# Swaps in an antibody Fv against a DUF177 protein

The target is a DUF177 domain-containing protein from Chromatiales. Every structure and binding effect here is a computational prediction, not a measurement.

Target sequence: MLTFPRTAQADPAEIESVFKEELAAMAPDELPLQRGMAHGSVADGERLSAMVIRADIDADHVRIRAGLFFSSVVAGCACHNDPTPMAEEAEYCEASFEIERPGGSTVVRLLD

Starting design: VH: QVQLQQSGTELKKPGASVKISCKATGYTSTKNLTEWIKQRPGHGLEWIGEILLKRGVANYNENFKGKATFTANTSSNTVYMQLSSLTSEDSAVYYCARRDFPLRYLYWGQGTLVTVSA VL: DIVMTQSQKFMSTSVGDRVSVTCKASQNVFSDLAWYQEKPGQSPKTLIYSATKRYSGVPDRFTGSASGTDFTLTITNVQSEDLAEYFCQQFFLTPHTFGGGTKLEIK

The predicted pose of the binder on its target:
């Protein structure tokens, strides 16, 4: 179950930093990033970067729209001219995070 | 290879505005952020803000809200920064820079000198 | 705002030496830190990203390291072309603040 318990209880002024800290602590596979990628899987050891596009806060929810930036690795091959076994590609997707207050139970939806 | 070309030197009077362009050439996608940076002697580098080319969505440093405005033309792979109500404090070299993700590559433009004097 | 402090504004060294440029963040920025080189008359270019990863084409004598909020750019076997100003930048929180820079002079 995906949770953002600190973000759920953060004051509006702290939302960006608390959300980014909680997101940074997550393993990439805890997010549904595979559906948002053009190819491959998230590169090992890479941390997600996020741009908070919008944050809306009411008594029951924190709703965050974020741009998510990461690298994917593909078994794409220019093997004869570039023997690199894996290629990294820049990926971007947008997602909405609907975070219930106060417990932080979260639904993530990928956006086009 | 990606190259960022900025518009040329600007000489302006106080109270005027200026619009600086930043055009990417080479093979690039729209999945990137363009950042704007101000450089003055004695003040180091100041981050002005960023614009996501794909969406035209911008984030600004609070210190530059009302001063700087970003726009984008995705078909020409060009972003713009307009500075309004110029004062001598706006005299600086302005850089555009483009991030690939996860923010691994930052390509810098050549810089645009803006001079504001009476 | 996150303050990035480069306490050494100037450093002087000789070809072949080892030097370390430091940068301290006022709060945790995780690995969201880059190092840039600005040579005289040139725009900045990226040396290190993600605190420790060398950008493509950067000589392996440039190394980034991190301990908590303390970040270090180490240059081994310094070359005459390493004459430049070196900046760190964090991009964990907006505004994406820079360190004040360290000018490296080579004698």
């Amino acid at each position: 179950m995906l949770t953002f318990p600190r973000t759920a209880q953060a004051d509006p002024a702290e939302i960006e930093s608390v959300f980014k800290e909680e997101l940074a602590a997550m393993a990439p596979d805890e997010l549904p990033l595979q559906r948002g990628m053009a190819h491959g899987s998230v590169a090992d050891g890479e941390r997600l970067s996020a741009m908070v596009i919008r944050a809306d806060i009411d008594a029951d929810h924190v709703r965050i729209r974020a741009g998510l930036f990461f690298s994917s690795v593909v078994a794409g091959c220019a093997c004869h001219n570039d023997p690199t076994p894996m290629a990294e590609e820049a990926e971007y997707c947008e997602a909405s995070f609907e975070i219930e207050r106060p417990g932080g139970s979260t639904v993530v939806r990928l956006l086009d | 290879q990606v190259q960022l070309q900025q518009s040329g030197t600007e000489l302006k009077k106080p109270g005027a505005s200026v619009k600086i362009s930043c055009k990417a050439t080479g093979y690039t996608s729209t999945k990137n952020l363009t950042e704007w940076i101000k450089q003055r002697p004695g003040h180091g580098l100041e981050w002005i803000g960023e614009i996501l080319l794909k969406r035209g969505v911008a984030n600004y440093n609070e210190n530059f809200k009302g001063k700087a405005t970003f726009t984008a033309n995705t078909s020409s792979n060009t972003v713009y920064m307009q500075l309004s109500s110029l004062t001598s404090e706006d005299s600086a070299v302005y850089y555009c820079a483009r991030r690939d993700f996860p923010l691994r590559y930052l390509y810098w433009g050549q810089g645009t000198l803006v001079t504001v004097s009476a | 705002d996150i303050v990035m402090t480069q306490s050494q504004k100037f450093m002087s060294t000789s070809v072949g030496d080892r030097v370390s440029v430091t940068c301290k963040a006022s709060q945790n920025v995780f690995s969201d830190l880059a190092w840039y080189q600005e040579k005289p008359g040139q725009s900045p270019k990226t040396l290190i990203y993600s605190a420790t990863k060398r950008y493509s084409g950067v000589p392996d004598r440039f190394t980034g390291s991190a301990s908590g909020t303390d970040f270090t750019l180490t240059i081994t076997n310094v070359q005459s072309e390493d004459l430049a100003e070196y900046f760190c930048q964090q991009f964990f929180l907006t505004p994406h603040t820079f360190g004040g820079g360290t000018k490296l002079e080579i004698k």

Numbering is sequential along each chain, not by an antibody scheme. Binder residues are marked VH or VL, and all others belong to the target.

The starting VH lies across the target's strands. VH Leu33, VH Leu52, VH Val57 and VH Phe101 cover a hydrophobic patch of Met51, Ile53, Phe69 and Tyr92, while VH Lys31 and VH Arg55 form salt bridges with Glu91 and Glu94. VL residues 92 to 94 meet a helix at Glu16, Ser17, Lys20 and Glu21. Each mutant is built on, and compared with, the best design so far, called the parent.

## 1. VH Val57 and VL Thr94

This mutant swaps VH valine 57 to glutamate and VL threonine 94 to isoleucine. The valine rests on Met51 and Ile53, and the threonine hydrogen-bonds to Glu16. Against the target, the pair makes for a worse predicted binder.

The glutamate keeps only Ile53, and the isoleucine touches Glu16 without the hydrogen bond. Either charge beside a hydrophobic patch or the missing hydroxyl could be responsible.

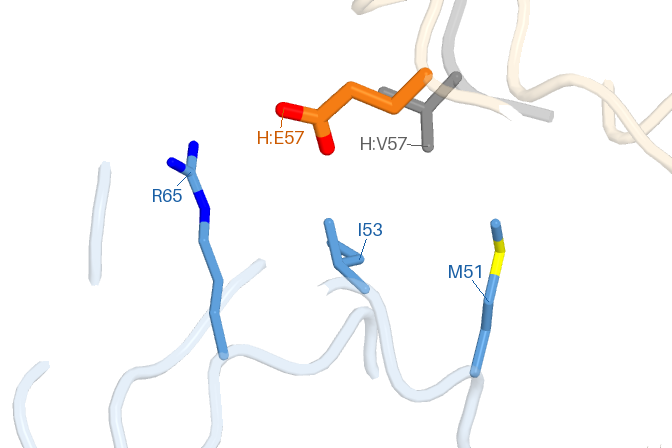
VH valine 57 to glutamate, with the old side chain gray, the new one orange, and target Met51, Ile53 and Arg65 blue. Throughout, dashed lines are the polar contacts of just the one model drawn; the description keeps to bonds found in a majority of the models.

## 2. VH Pro102 and VL Phe30

The swaps are VH proline 102 to aspartate and VL phenylalanine 30 to asparagine, replacing residues that touch Ser71 and Ala24, respectively. In the model, this mutant performs worse than the parent.

The aspartate forms a salt bridge with Arg47, and the asparagine only grazes Ala24. Losing proline's hold on the loop's shape may outweigh the bridge, though neither swap is isolated.

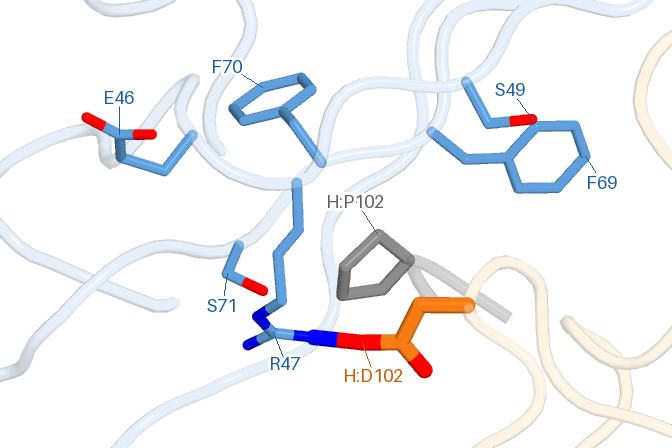
VH proline 102 to aspartate near target Arg47, Ser49, Phe69 and Ser71.

## 3. VH Arg55 and VL Phe30

Here VH arginine 55 goes to glutamate and VL phenylalanine 30 to leucine. The arginine pairs with Glu94 but lies near Arg65, and the ring touches Ala24. The swaps are expected to leave binding about as is.

The glutamate faces the like charge of Glu94, and the leucine hardly reaches Ala24. The binder also shifts, bringing VH Leu103 onto Arg47 and VL Phe92 onto Ser17, which may compensate.

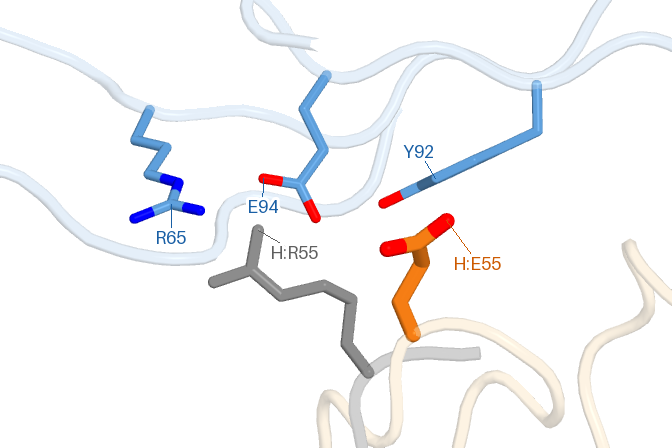
VH arginine 55 to glutamate beside target Arg65, Tyr92 and Glu94.

## 4. VH Phe101

VH phenylalanine 101 to proline replaces a ring lying against Phe69. Compared with the parent, it produces roughly equivalent modelled binding.

Proline keeps Phe69 and adds Ala90, suggesting that a smaller nonpolar ring suffices. The starting design remains the parent.

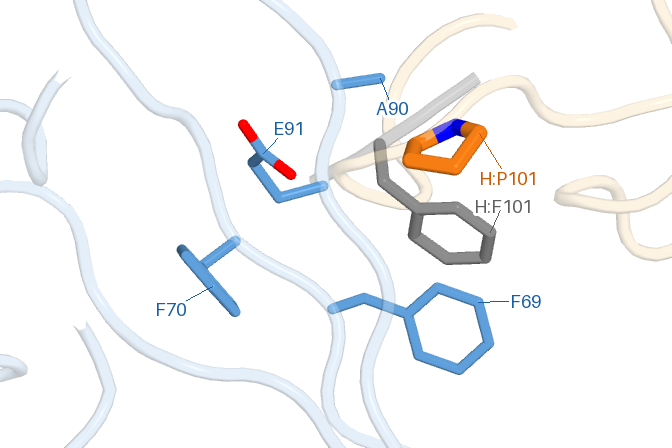
VH phenylalanine 101 to proline near target Phe69 and Ala90.

## 5. VH Lys31 and VH Val57

This mutant takes VH lysine 31 to isoleucine and VH valine 57 to isoleucine. The lysine pairs with Glu91 and leans on Tyr92, while the valine touches Met51 and Ile53. The change helps predicted binding, and both swaps carry forward.

VH Ile31 gives up the salt bridge and nestles against Phe69, Ala90 and Tyr92. VH Ile57 touches Ile53, and VH Glu50 now reaches Met51. Covering the aromatic patch may be worth more than the charge pair, but neither swap can be credited alone.

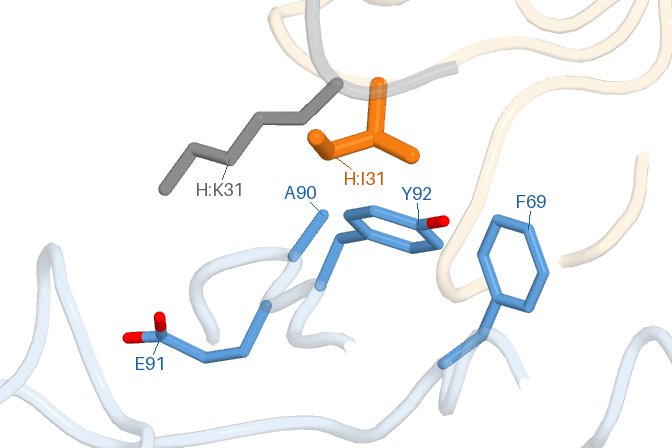
VH lysine 31 to isoleucine among target Phe69, Ala90, Glu91 and Tyr92.

## 6. VH Leu52 and VH Arg104

The swaps are VH leucine 52 to isoleucine and VH arginine 104 to tyrosine. The leucine contacts Phe69 and Tyr92, and the arginine sits near the like-charged Arg47. With both, the mutant is predicted to rank below the parent.

The isoleucine adds Met51, and the tyrosine hydrogen-bonds to the backbone of Arg47, Ser49 and Phe69. These apparently favorable contacts do not explain the decline.

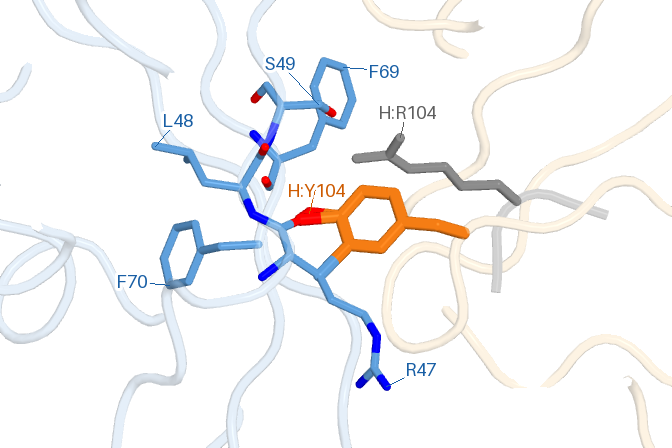
VH arginine 104 to tyrosine beside target Arg47, Ser49 and Phe69.

## 7. VL Leu93

VL leucine 93 to valine shortens a side chain touching Glu16, Ser17 and Lys20. Against the target, this makes for a better predicted binder, which becomes the parent.

Valine keeps Glu16 and Ser17 but releases Lys20. VL Thr94 settles against Glu16 and VH Lys54 against Tyr92, while VH Glu50 leaves Met51. The smaller residue may let the loop seat better on the helix.

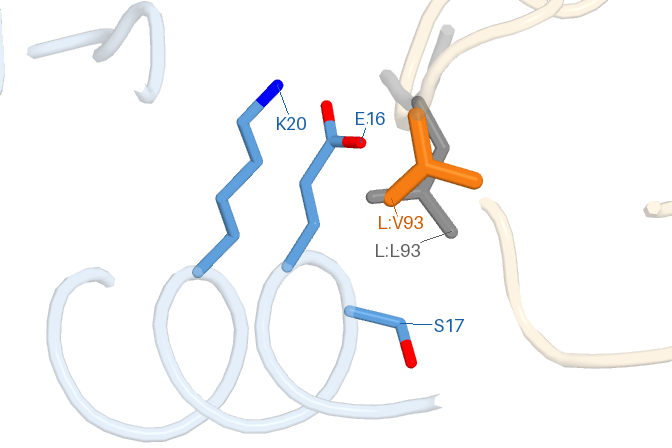
VL leucine 93 to valine near target Glu16, Ser17 and Lys20.

## 8. VH Leu103

VH leucine 103 to aspartate changes a residue with no lasting target contact in this parent. In the model, the mutant performs better than the parent, and the swap is kept.

Aspartate forms a salt bridge with Arg47 in a target loop, although VH Ile57 loses contact with Met51. The gain probably comes from giving that arginine a partner at a position that was doing little.

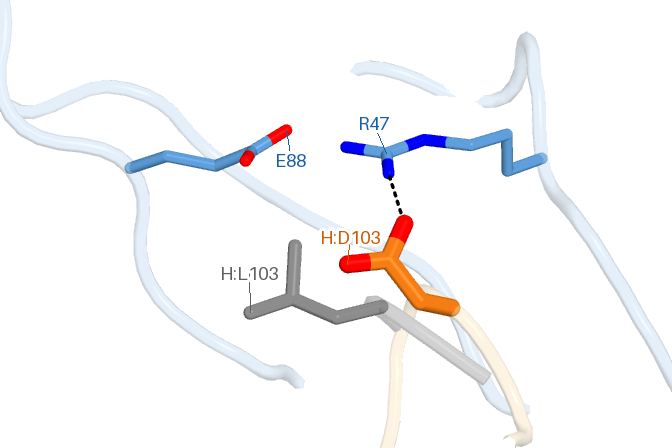
VH leucine 103 to aspartate with target Arg47 and Glu88.

## 9. VL Phe92

VL phenylalanine 92 to aspartate replaces a residue that lies across Ser17, Lys20 and Glu21 and makes a backbone hydrogen bond to Lys20. The swap is expected to weaken binding greatly.

The hydrogen bond survives, but the packing disappears. VH Lys54 and VH Arg55 also leave Tyr92, and VH Asn59 loses its hydrogen bond to the Val52 backbone. The ring seems to anchor the binder on the helix.

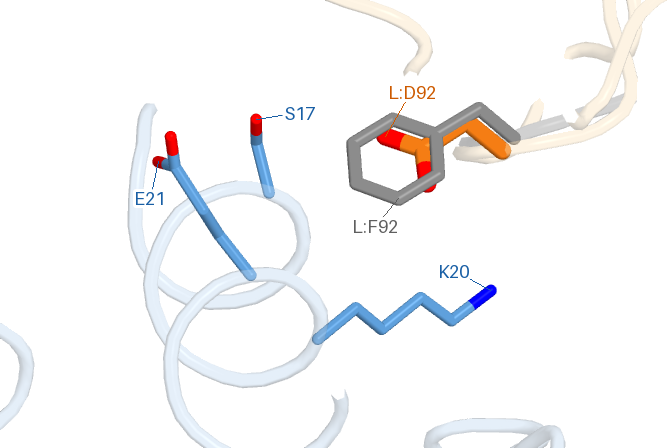
VL phenylalanine 92 to aspartate beside target Ser17, Lys20 and Glu21.

## 10. VH Leu52 and VH Arg104

This mutant takes VH leucine 52 to alanine and VH arginine 104 to glutamine. The leucine meets Phe69 and Tyr92, and the arginine now rests on Ser49. Compared with the parent, the pair produces looser predicted binding.

Alanine only brushes Phe69, while glutamine hydrogen-bonds to Ser49. Lost cover on the aromatic patch is a plausible cause, though the glutamine may contribute.

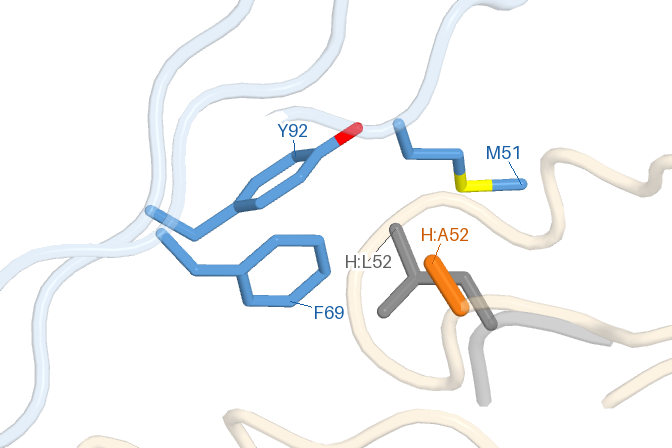
VH leucine 52 to alanine near target Met51, Phe69 and Tyr92.

## 11. VH Ile57

VH isoleucine 57 to threonine alters the residue touching Ile53. The change is about neutral for predicted binding.

Threonine, also beta-branched, keeps that contact, which may be all this position needs. VL Phe92 slips off Glu21 without evident cost.

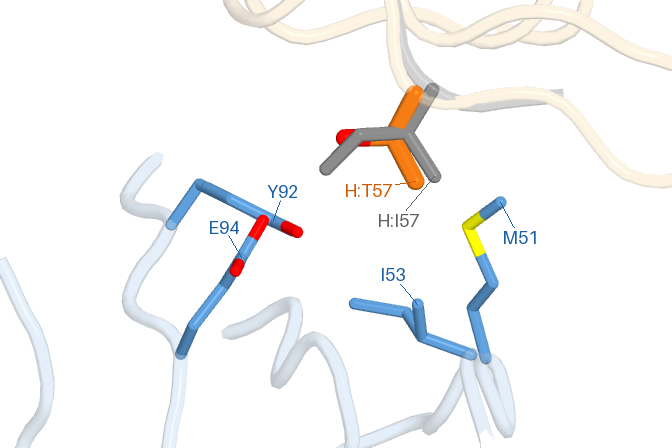
VH isoleucine 57 to threonine with target Met51, Ile53, Tyr92 and Glu94.

## 12. VH Leu33

VH leucine 33 to asparagine puts an amide where leucine meets Met51 and Phe69. With it, the mutant is predicted to rank alongside the parent.

Asparagine scarcely reaches either residue. New contacts from VH Glu50 to Met51 and VH Pro102 to Ala90 may offset the loss.

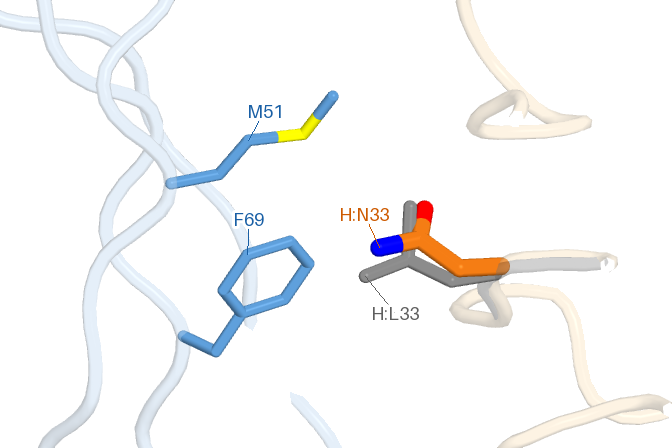
VH leucine 33 to asparagine beside target Met51 and Phe69.

## 13. VH Leu33

VH leucine 33 to phenylalanine enlarges the same neighbor of Met51 and Phe69. Against the target, this makes for a worse predicted binder.

The ring keeps both partners, but VH Asn59 loses its bond to Val52, VH Pro102 leaves Arg47, and VH Asp103 nears the like-charged Glu88. Since asparagine is tolerated, extra bulk may be unsettling the surrounding interface.

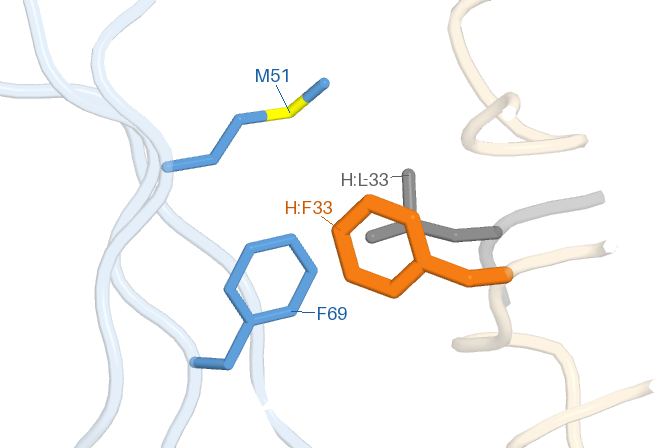
VH leucine 33 to phenylalanine beside target Met51 and Phe69.

## 14. VL Phe92

VL phenylalanine 92 to serine replaces the ring on Ser17, Lys20 and Glu21 with a small, neutral side chain. In the model, this mutant performs far worse than the parent.

Serine retains only the backbone bond to Lys20, and new helix contacts from VL Phe30 and VL Phe91 do not compensate. Because serine and aspartate both fare badly, the missing ring is a likelier cause than charge.

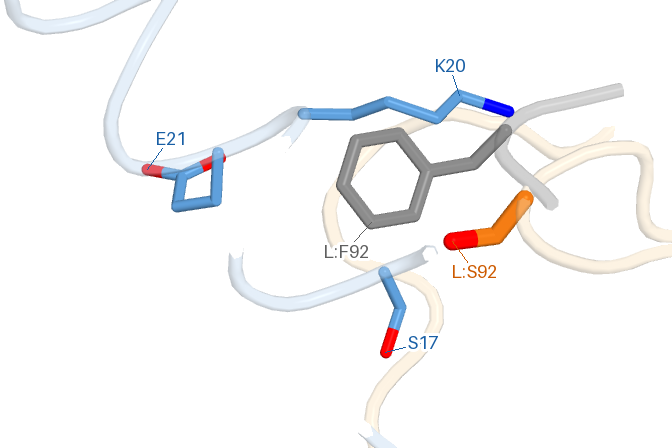
VL phenylalanine 92 to serine near target Ser17, Lys20 and Glu21.

## 15. VL Phe30

VL phenylalanine 30 to proline replaces a ring that now touches Glu21. The swap is expected to leave binding about as is.

Proline makes no stable target contact, so this packing appears dispensable. The bond from VH Asn59 to Val52 also goes, suggesting that its loss alone costs little.

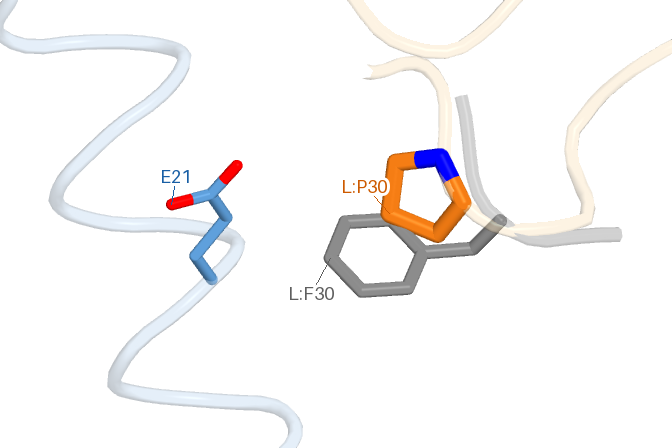
VL phenylalanine 30 to proline with target Glu21.

## 16. VH Leu33 and VH Lys54

The swaps are VH leucine 33 to phenylalanine and VH lysine 54 to isoleucine. The leucine touches Met51 and Phe69, and the lysine lies along Tyr92. Compared with the parent, they produce looser modelled binding.

The ring keeps leucine's partners, while the isoleucine falls away from Tyr92. The phenylalanine is already unfavorable alone, so the isoleucine's share is unclear.

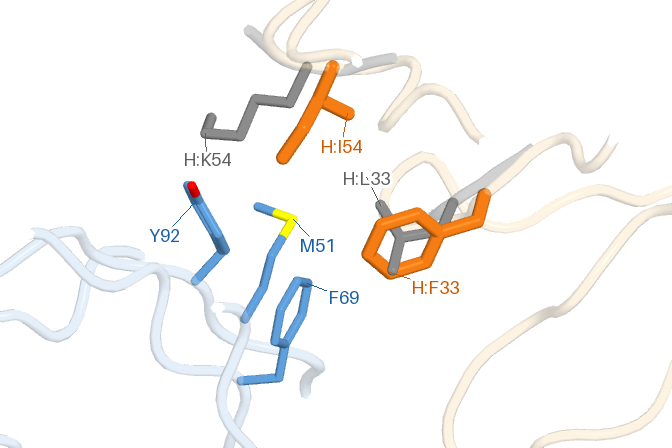
VH leucine 33 to phenylalanine and VH lysine 54 to isoleucine near target Met51, Phe69 and Tyr92.

## 17. VL Lys53

VL lysine 53 to asparagine changes a residue without a persistent target contact. The change is about neutral for predicted binding.

Asparagine does not engage the target either, which probably explains the result.

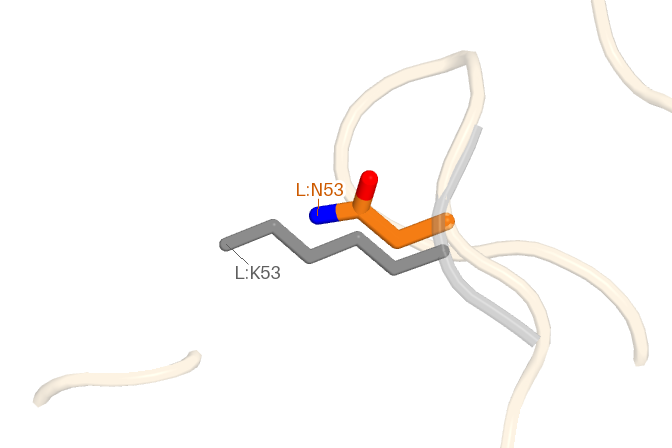
VL lysine 53 to asparagine, with no target residue close enough to draw.

## The final design

Mutant 8 is the best overall and is predicted to bind far better than the start, with a confidently modelled interface. It carries VH lysine 31 to isoleucine, VH valine 57 to isoleucine, VH leucine 103 to aspartate and VL leucine 93 to valine.

Final design: VH: QVQLQQSGTELKKPGASVKISCKATGYTSTINLTEWIKQRPGHGLEWIGEILLKRGIANYNENFKGKATFTANTSSNTVYMQLSSLTSEDSAVYYCARRDFPDRYLYWGQGTLVTVSA VL: DIVMTQSQKFMSTSVGDRVSVTCKASQNVFSDLAWYQEKPGQSPKTLIYSATKRYSGVPDRFTGSASGTDFTLTITNVQSEDLAEYFCQQFFVTPHTFGGGTKLEIK

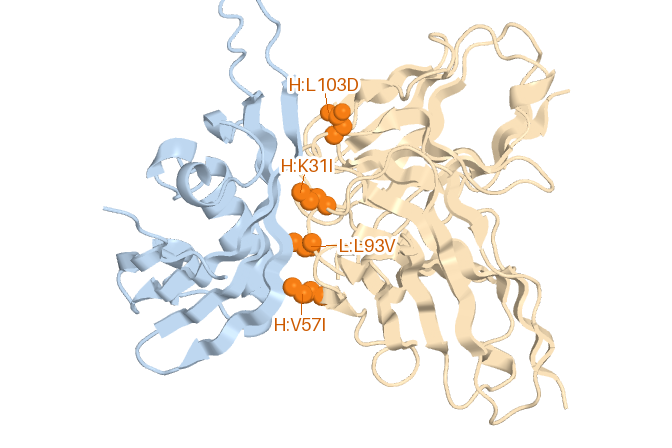
The final complex, with the target pale blue, the binder pale orange, and side chains that differ from the start as orange spheres.

## What this target wants

On the helix, the predictions favor phenylalanine at VL 92, spread over Ser17, Lys20 and Glu21, with valine preferred to leucine at VL 93. The hydrogen bond from VL Thr94 to Glu16 may also be worth keeping.

On the strands, they favor medium-sized aliphatic residues over Met51, Ile53, Phe69 and Tyr92: isoleucines at VH 31 and VH 57 and leucine at VH 52, although these preferences rest on paired swaps. Arg47 is well served by aspartate at VH 103, whereas the same salt bridge from VH 102 appears in a poorer double mutant.

The predictions tolerate asparagine at VH 33 or VL 53, threonine at VH 57, and proline at VH 101 or VL 30. They argue against a bulky ring at VH 33, less certainly against an acid at VH 57, and most strongly against a small polar or acidic residue at VL 92.